# Side-chain changes in a nanobody designed against a DUF2922 protein

The target is a DUF2922 domain-containing protein from Bacillales.

Target sequence: MNKTLELVFITEEGKNASLTVDNPLEPVDPAAVQAAMQVVIDENLFISPSGALTGIKSARVVSRGVEAVELGV

Starting nanobody sequence: QVQLVESGGGLVQPGGSLRLSCAASGRGSPIENFIEMAWFRQAPGQGLEAVATISRYPGLKYYADSVKGRFTISRDNSKNTLYLQMNSLRAEDTAVYYCAARVTRSNYFDYWGQGTLVTVSS

Predicted starting complex, target first:
């Protein structure tokens, strides 16, 4: 199952920056995610089209499952 | 001083694919040390648009809405090269594509390539 960690930051312009990390380490630890997001902000490790990241808004893990339907053909 | 050189542009039919490469060279050029790298594009008569960005830590990726699901940014530190895989190309993807790198913690991309032209036309 492929998983993506979606992270939403607040930018200098007050807009949301929705960013992703592919194949996050499992299990996803909420405290570790929050700490990593804060490091990105504090160290200015990413700049969005709407400016530098200034705040944390949300995080979620998105996964997609596929289950085959067997056909008798 | 870092030099960025794009390649892989060209003429392609709608629905086709291209892979752009951006090779870094010069003093201070190991891309594993860059904070962030990006692809920008500029279509005729249009402003500069950020297409895709990747950060060194923790590998954060951004895609413009117009390219999500069709384009993939990646890098290969062993080849010192940034890539943009462009699939399902459309006429509106026609533009000069620029590679850019941010090497300091400023809010500015420090180095830019000269651009490579992508034309999507039947």
């Amino acid at each position: 199952m492929n998983k993506t960690l979606e992270l939403v930051f607040i930018t200098e312009e007050g807009k949301n920056a929705s960013l992703t990390v592919d194949n996050p380490l499992e299990p996803v630890d909420p405290a570790a995610v929050q700490a990593a997001m804060q490091v990105v902000i504090d160290e200015n490790l990413f700049i969005s089209p709407s400016g530098a990241l200034t705040g944390i808004k949300s995080a979620r893990v998105v996964s997609r499952g596929v289950e085959a339907v067997e056909l008798g053909v | 001083q870092v030099q960025l050189v794009e390649s892989g542009g060209g003429l392609v039919q709608p629905g086709g694919s291209l892979r752009l490469s951006c090779a870094a060279s010069g003093r201070g050029s190991p891309i594993e040390n860059f904070i962030e790298m990006a692809w920008f594009r500029q279509a005729p008569g249009q402003g500069l648009e950020a297409v895709a960005t990747i950060s060194r830590y923790p590998g954060l990726k951004y895609y413009a809405d117009s390219v999500k699901g069709r384009f993939t940014i990646s890098r290969d530190n062993s080849k010192n090269t940034l890539y943009l895989q462009m699939n399902s190309l459309r006429a509106e993807d026609t533009a000069v594509y620029y590679c850019a790198a941010r090497v300091t913690r400023s809010n500015y991309f420090d180095y830019w390539g000269q651009g490579t032209l992508v034309t999507v036309s039947s």

Every structure and binding effect described here is a computational prediction rather than a measurement.

## Step 1. R102→I

In the binder's CDR3, R102 hydrogen-bonds to the backbone of target N44 and rests against target I47. In the model, R102→I renders the binder far less sticky toward the target. No reliable bound arrangement emerges, plausibly because isoleucine has neither arginine's reach nor its hydrogen-bond donors. The starting design remains the current lead.

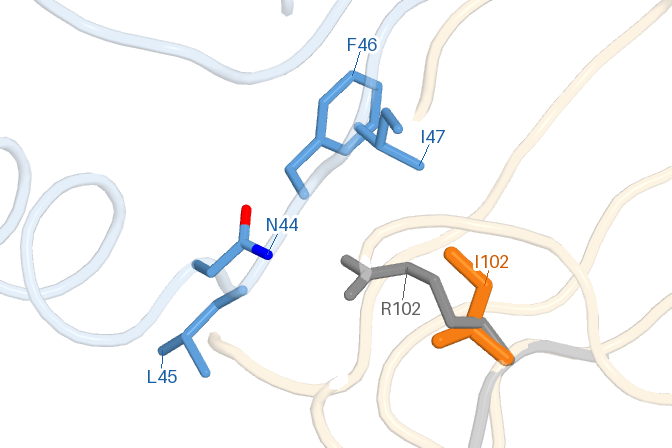
R102→I is overlaid on the earlier pose, with the old side chain gray, the new one orange and target N44, L45, F46 and I47 blue. Each close-up shows one of several predicted models, with close polar atoms joined by dashes; the text goes by what most predictions agree on, which may be fewer bonds.

## Step 2. P58→L

P58, in the binder's CDR2, only grazes target V21 and V40. Tighter binding is computed for P58→L, which is carried forward. Leucine itself just brushes target V21 and A36, but its neighbors gain contacts: S55 hydrogen-bonds to the backbone of target L45, Y57 meets target A36, and L60 meets target V21. Removing proline's constraint may let the loop settle more closely.

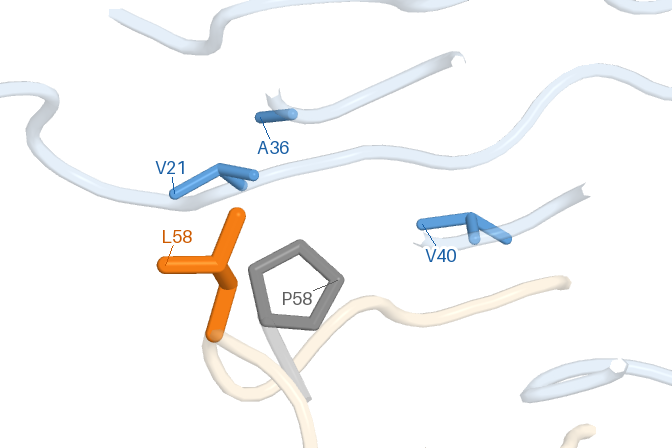
P58→L is shown with target V21, A36 and V40.

## Step 3. K61→W

Binder K61, in CDR2, forms a backbone-to-backbone hydrogen bond with target T20 and a salt bridge with target D22. With K61→W, predicted binding goes down sharply. The variant cannot be placed with confidence. Tryptophan gives up the positive charge, and its bulk may disturb the pairing with the target strand.

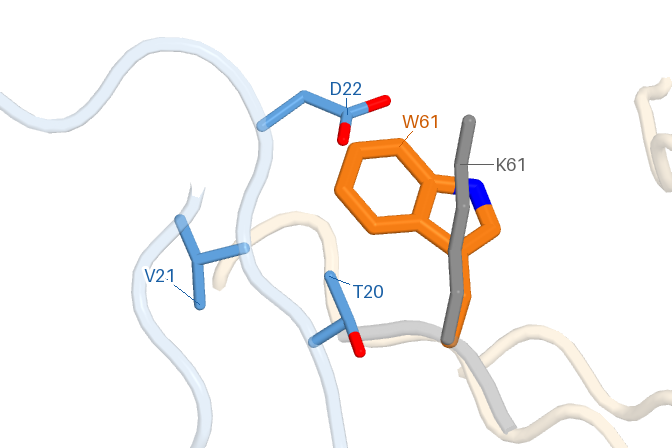
K61→W is shown with target T20, V21 and D22.

## Step 4. E36→V and N107→F

The binder's E36 (CDR1) lies against target F46 and hydrogen-bonds to the backbone of I47, while its N107 (CDR3) hydrogen-bonds to target N44 and touches I47. Together, E36→V and N107→F are expected to weaken binding greatly. The resulting complex is too uncertain to read. Neither new side chain can form hydrogen bonds, but the loss cannot be assigned to either alone.

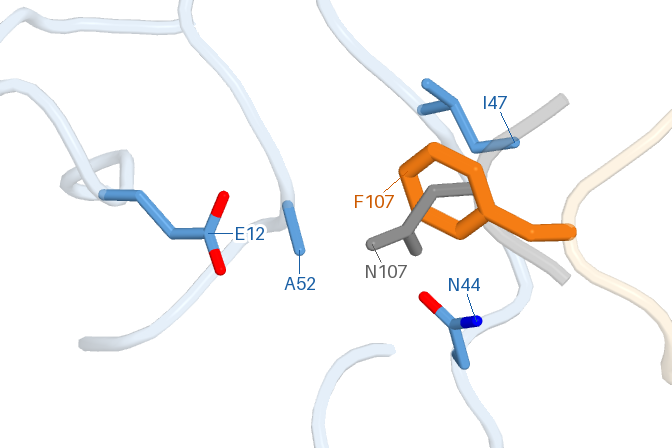
N107→F is shown with target E12, N44, I47 and A52.

## Step 5. E36→G and Y57→F

Binder E36 contacts target F46 and I47, and binder Y57, in CDR2, covers target L45 and the helix residues A36, V39 and V40. If tested, E36→G with Y57→F is predicted to come out ahead of the current lead, and both changes are kept.

F57 retains tyrosine's contacts, G36 makes no lasting ones, and binder L60 picks up target V40. Hydrogen bonds from binder S55 and S106 to target L45 and N44, respectively, disappear. Shedding a hydroxyl and a charge may suit this nonpolar surface, although their contributions are not separated.

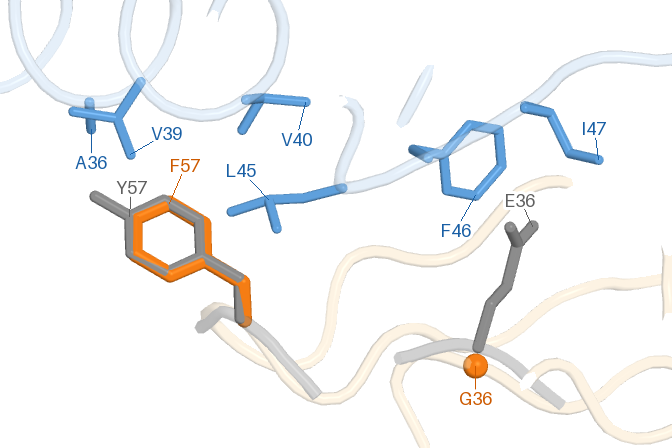
Y57→F and E36→G are shown with target A36, V39, V40, L45, F46 and I47.

## Step 6. F57→M

The binder's F57 ring sits on target A36, V39, V40 and L45. Evaluated computationally, F57→M hurts binding. Methionine loses target A36 while holding the rest, which suggests that a flexible chain covers the helix less fully than a broad ring.

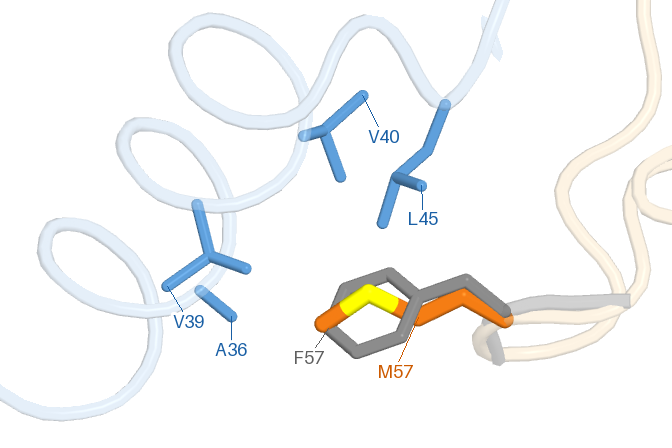
F57→M is shown with target A36, V39, V40 and L45.

## Step 7. L60→K

Binder L60, in CDR2, nestles among target L19, V21 and V40. L60→K leaves the modelled binder much less sticky toward the target. No dependable pose is found, probably because burying a charge among these nonpolar side chains is costly.

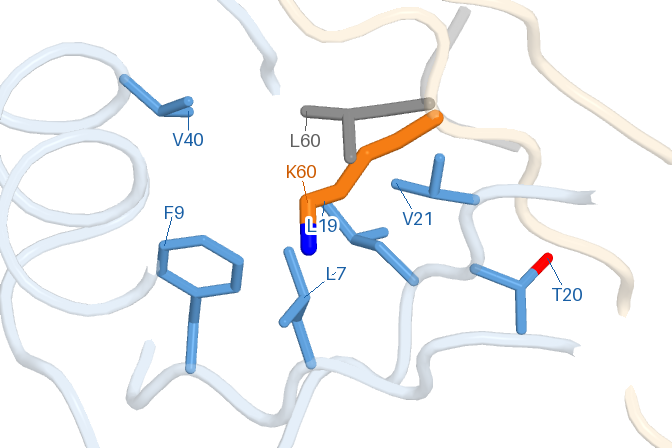
L60→K is overlaid on the earlier pose, near target L7, F9, L19, V21 and V40.

## Step 8. L60→Y and K61→L

Binder L60 contacts target L19, V21 and V40, while its neighbor K61 bonds with target T20 and D22. The calculation for L60→Y with K61→L gives much weaker binding. The new contacts cannot be established. Crowding by tyrosine, loss of the salt bridge, or both could be responsible.

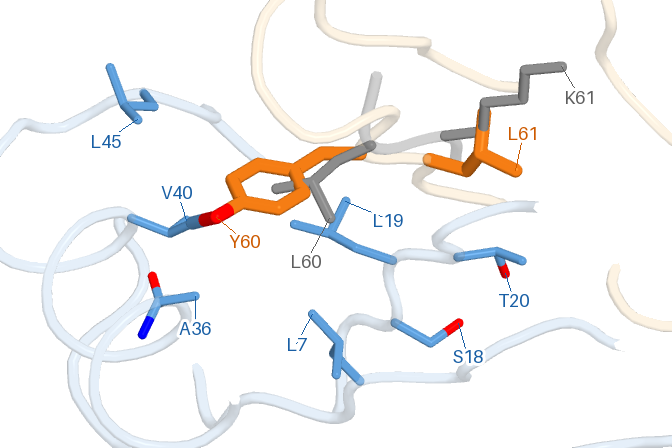
L60→Y and K61→L are shown with target residues including L7, L19, T20 and V40.

## Step 9. L60→N

The same binder leucine spans target strand residues L19 and V21 and helix residue V40. When L60→N is made, predicted binding falls steeply. The model finds no convincing placement. Because asparagine is uncharged and roughly leucine's size, polarity alone appears enough to spoil this contact.

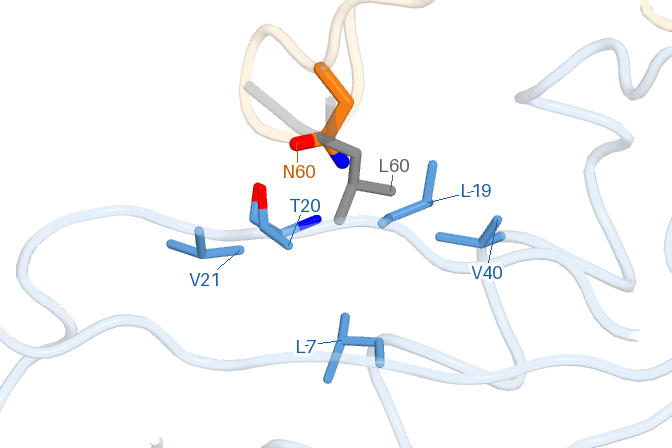
L60→N is shown with target L7, L19, T20, V21 and V40.

## Step 10. G59→H and L60→W

In the binder's CDR2, G59 skims target T20, and L60 lies against target L19, V21 and V40. G59→H with L60→W is expected to weaken binding severely. The bound geometry is unresolved. Both changes add bulk and may overcrowd the loop, and replacing glycine could also restrict its backbone.

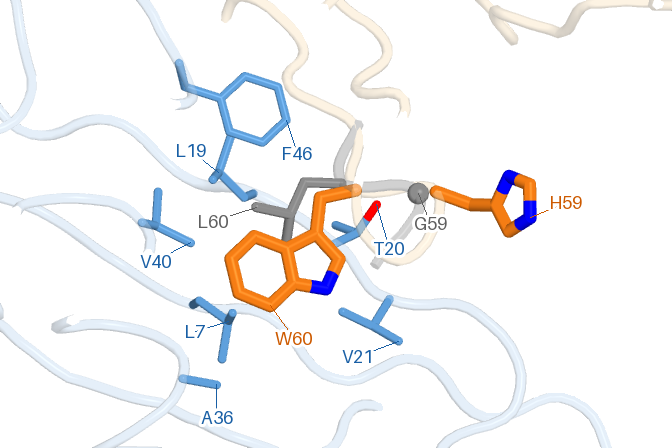
L60→W and G59→H are shown with target residues including L19, T20, V21 and V40.

## Step 11. S55→L and S106→A

Binder S55 (CDR2) makes only glancing contact with target L45 and F46, as does binder S106 (CDR3) with target N44 and I47. By prediction, S55→L with S106→A should finish far ahead of the current lead, and the pair is adopted.

L55 now presses against target L45 and F46, whereas A106 merely grazes target I47. Binder L60 exchanges target V40 for L7, and binder R102 gains a hydrogen bond to the backbone of target L45. Better filling of a nonpolar gap is a plausible explanation, though neither change is made alone.

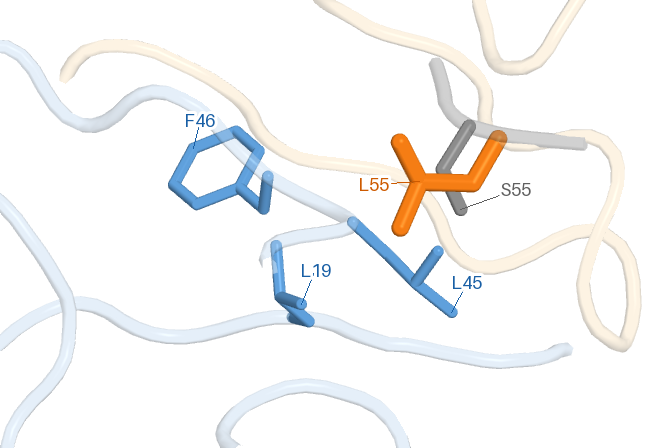
S55→L is shown with target L19, L45 and F46.

## Step 12. A106→L

Binder A106 scarcely reaches target I47. On evaluation, A106→L neither helps nor hurts predicted binding appreciably, and alanine stays. Leucine makes the same marginal contact, so its extra bulk probably lies outside the interface.

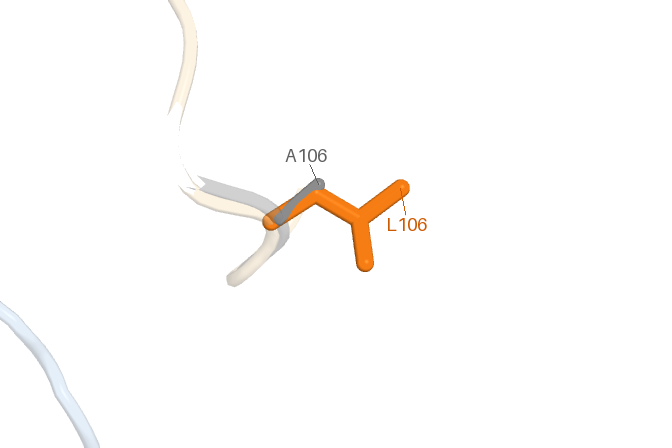
A106→L is shown with no target residue close enough to be drawn.

## Step 13. F57→I and L58→G

Binder F57 covers target A36, V39, V40 and L45, and binder L58 brushes target V21 and A36. F57→I with L58→G makes the binder less sticky in the prediction. Both positions lose target A36 while keeping their other contacts. Poorer coverage of the helix may be the cause, as may a looser loop.

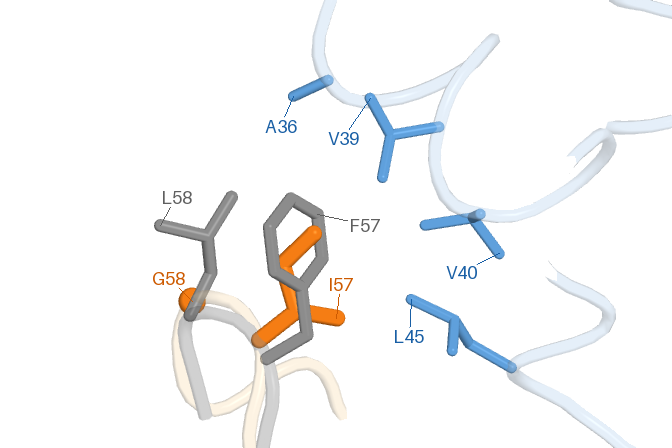
F57→I and L58→G are shown with target A36, V39, V40 and L45.

## Step 14. F57→V and R105→F

Binder F57 lies across the target's helix and L45. Binder R105, in CDR3, rests on target E43, forms a salt bridge with it, and makes a backbone hydrogen bond to target N44. Weaker binding is computed for F57→V with R105→F. Both new residues contact only target L45, although binder Y62 gains target L19. Losing either the nonpolar or the polar contacts could explain the decline.

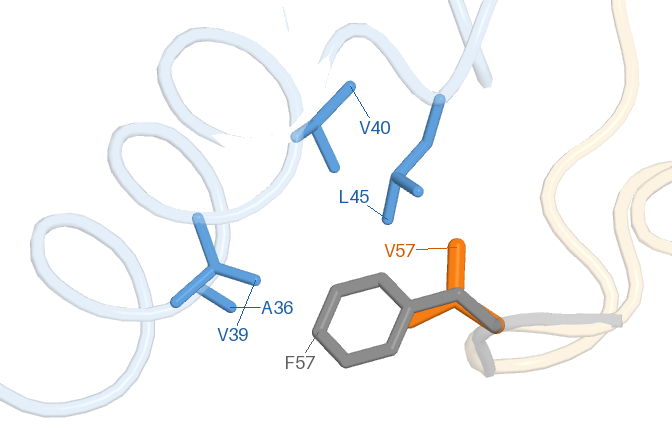
F57→V is shown with target A36, V39, V40 and L45.

## Step 15. F57→P

In the current lead, F57 still engages target A36, V39, V40 and L45. With F57→P, modelled binding drops a long way. Proline hardly touches target L45 and leaves the helix uncovered, while binder L60 loses target L7. The change probably distorts the loop as well as removing the aromatic ring.

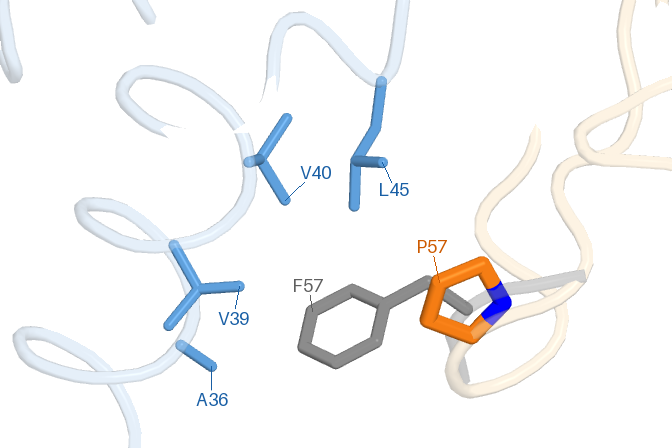
F57→P is shown with target A36, V39, V40 and L45.

## Step 16. L58→Y and Y62→H

In the binder's CDR2, L58 lightly touches target V21 and A36, and Y62 leans on target F46 and P49. L58→Y with Y62→H is expected to leave binding about as it is, and neither is kept. Y58 remains peripheral, while H62 holds target F46 and trades P49 for L19. The exchange may be roughly even, though opposing effects of the two changes could also cancel.

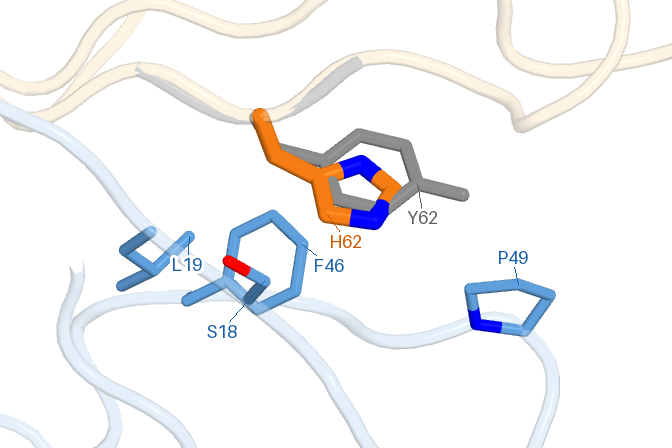
Y62→H is shown with target S18, L19, F46 and P49.

## Step 17. L55→K

Binder L55 sits against target L45 and F46. If tested, L55→K is predicted to fall far behind the current lead. No trustworthy complex results, presumably because lysine brings a charge into a hydrophobic contact.

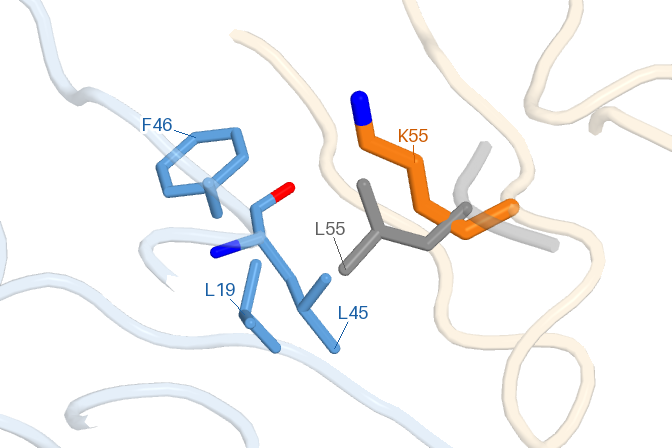
L55→K is shown with target L19, L45 and F46.

## The resulting design and the target's preferences

The best design is that of step 11, which carries E36→G, S55→L, Y57→F, P58→L and S106→A. It is predicted to bind far better than the starting nanobody, and its interface is modelled with confidence.

Final sequence: QVQLVESGGGLVQPGGSLRLSCAASGRGSPIENFIGMAWFRQAPGQGLEAVATILRFLGLKYYADSVKGRFTISRDNSKNTLYLQMNSLRAEDTAVYYCAARVTRANYFDYWGQGTLVTVSS

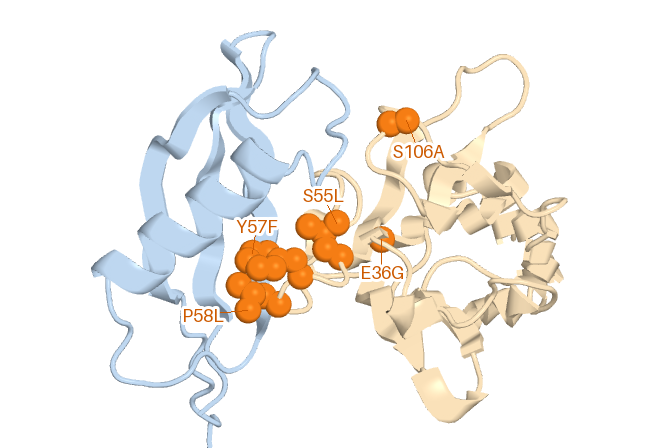
The final complex is shown with the target pale blue, the binder pale orange and the side chains that differ from the start as orange spheres.

The predictions favor a hydrophobic CDR2 fitted to the target's strand, helix and following loop. Leucine at binder position 55 covers target L45 and F46. Phenylalanine at 57 spans target A36, V39, V40 and L45, and every variant with a nonaromatic residue there loses A36 and fares worse. Leucine at 60 meets target L7, L19 and V21. Polar replacements for it fare badly, as do larger aromatics, though these appear only alongside other changes.

Around this core, the predictions favor keeping polar anchors. Binder K61 pairs with the backbone of target T20, although its salt bridge to D22 is absent from the final model. Binder R102 bonds to the backbone of target N44 and L45. Binder R105 and N107 engage target E43 and N44, but the evidence for keeping them comes from paired changes. Binder positions 58, 62 and 106 appear more tolerant, and glutamate at 36 is dispensable in the presence of F57.

The models argue against lysine at binder position 55, lysine or asparagine at 60, proline at 57, and hydrophobic replacements for K61 or R102.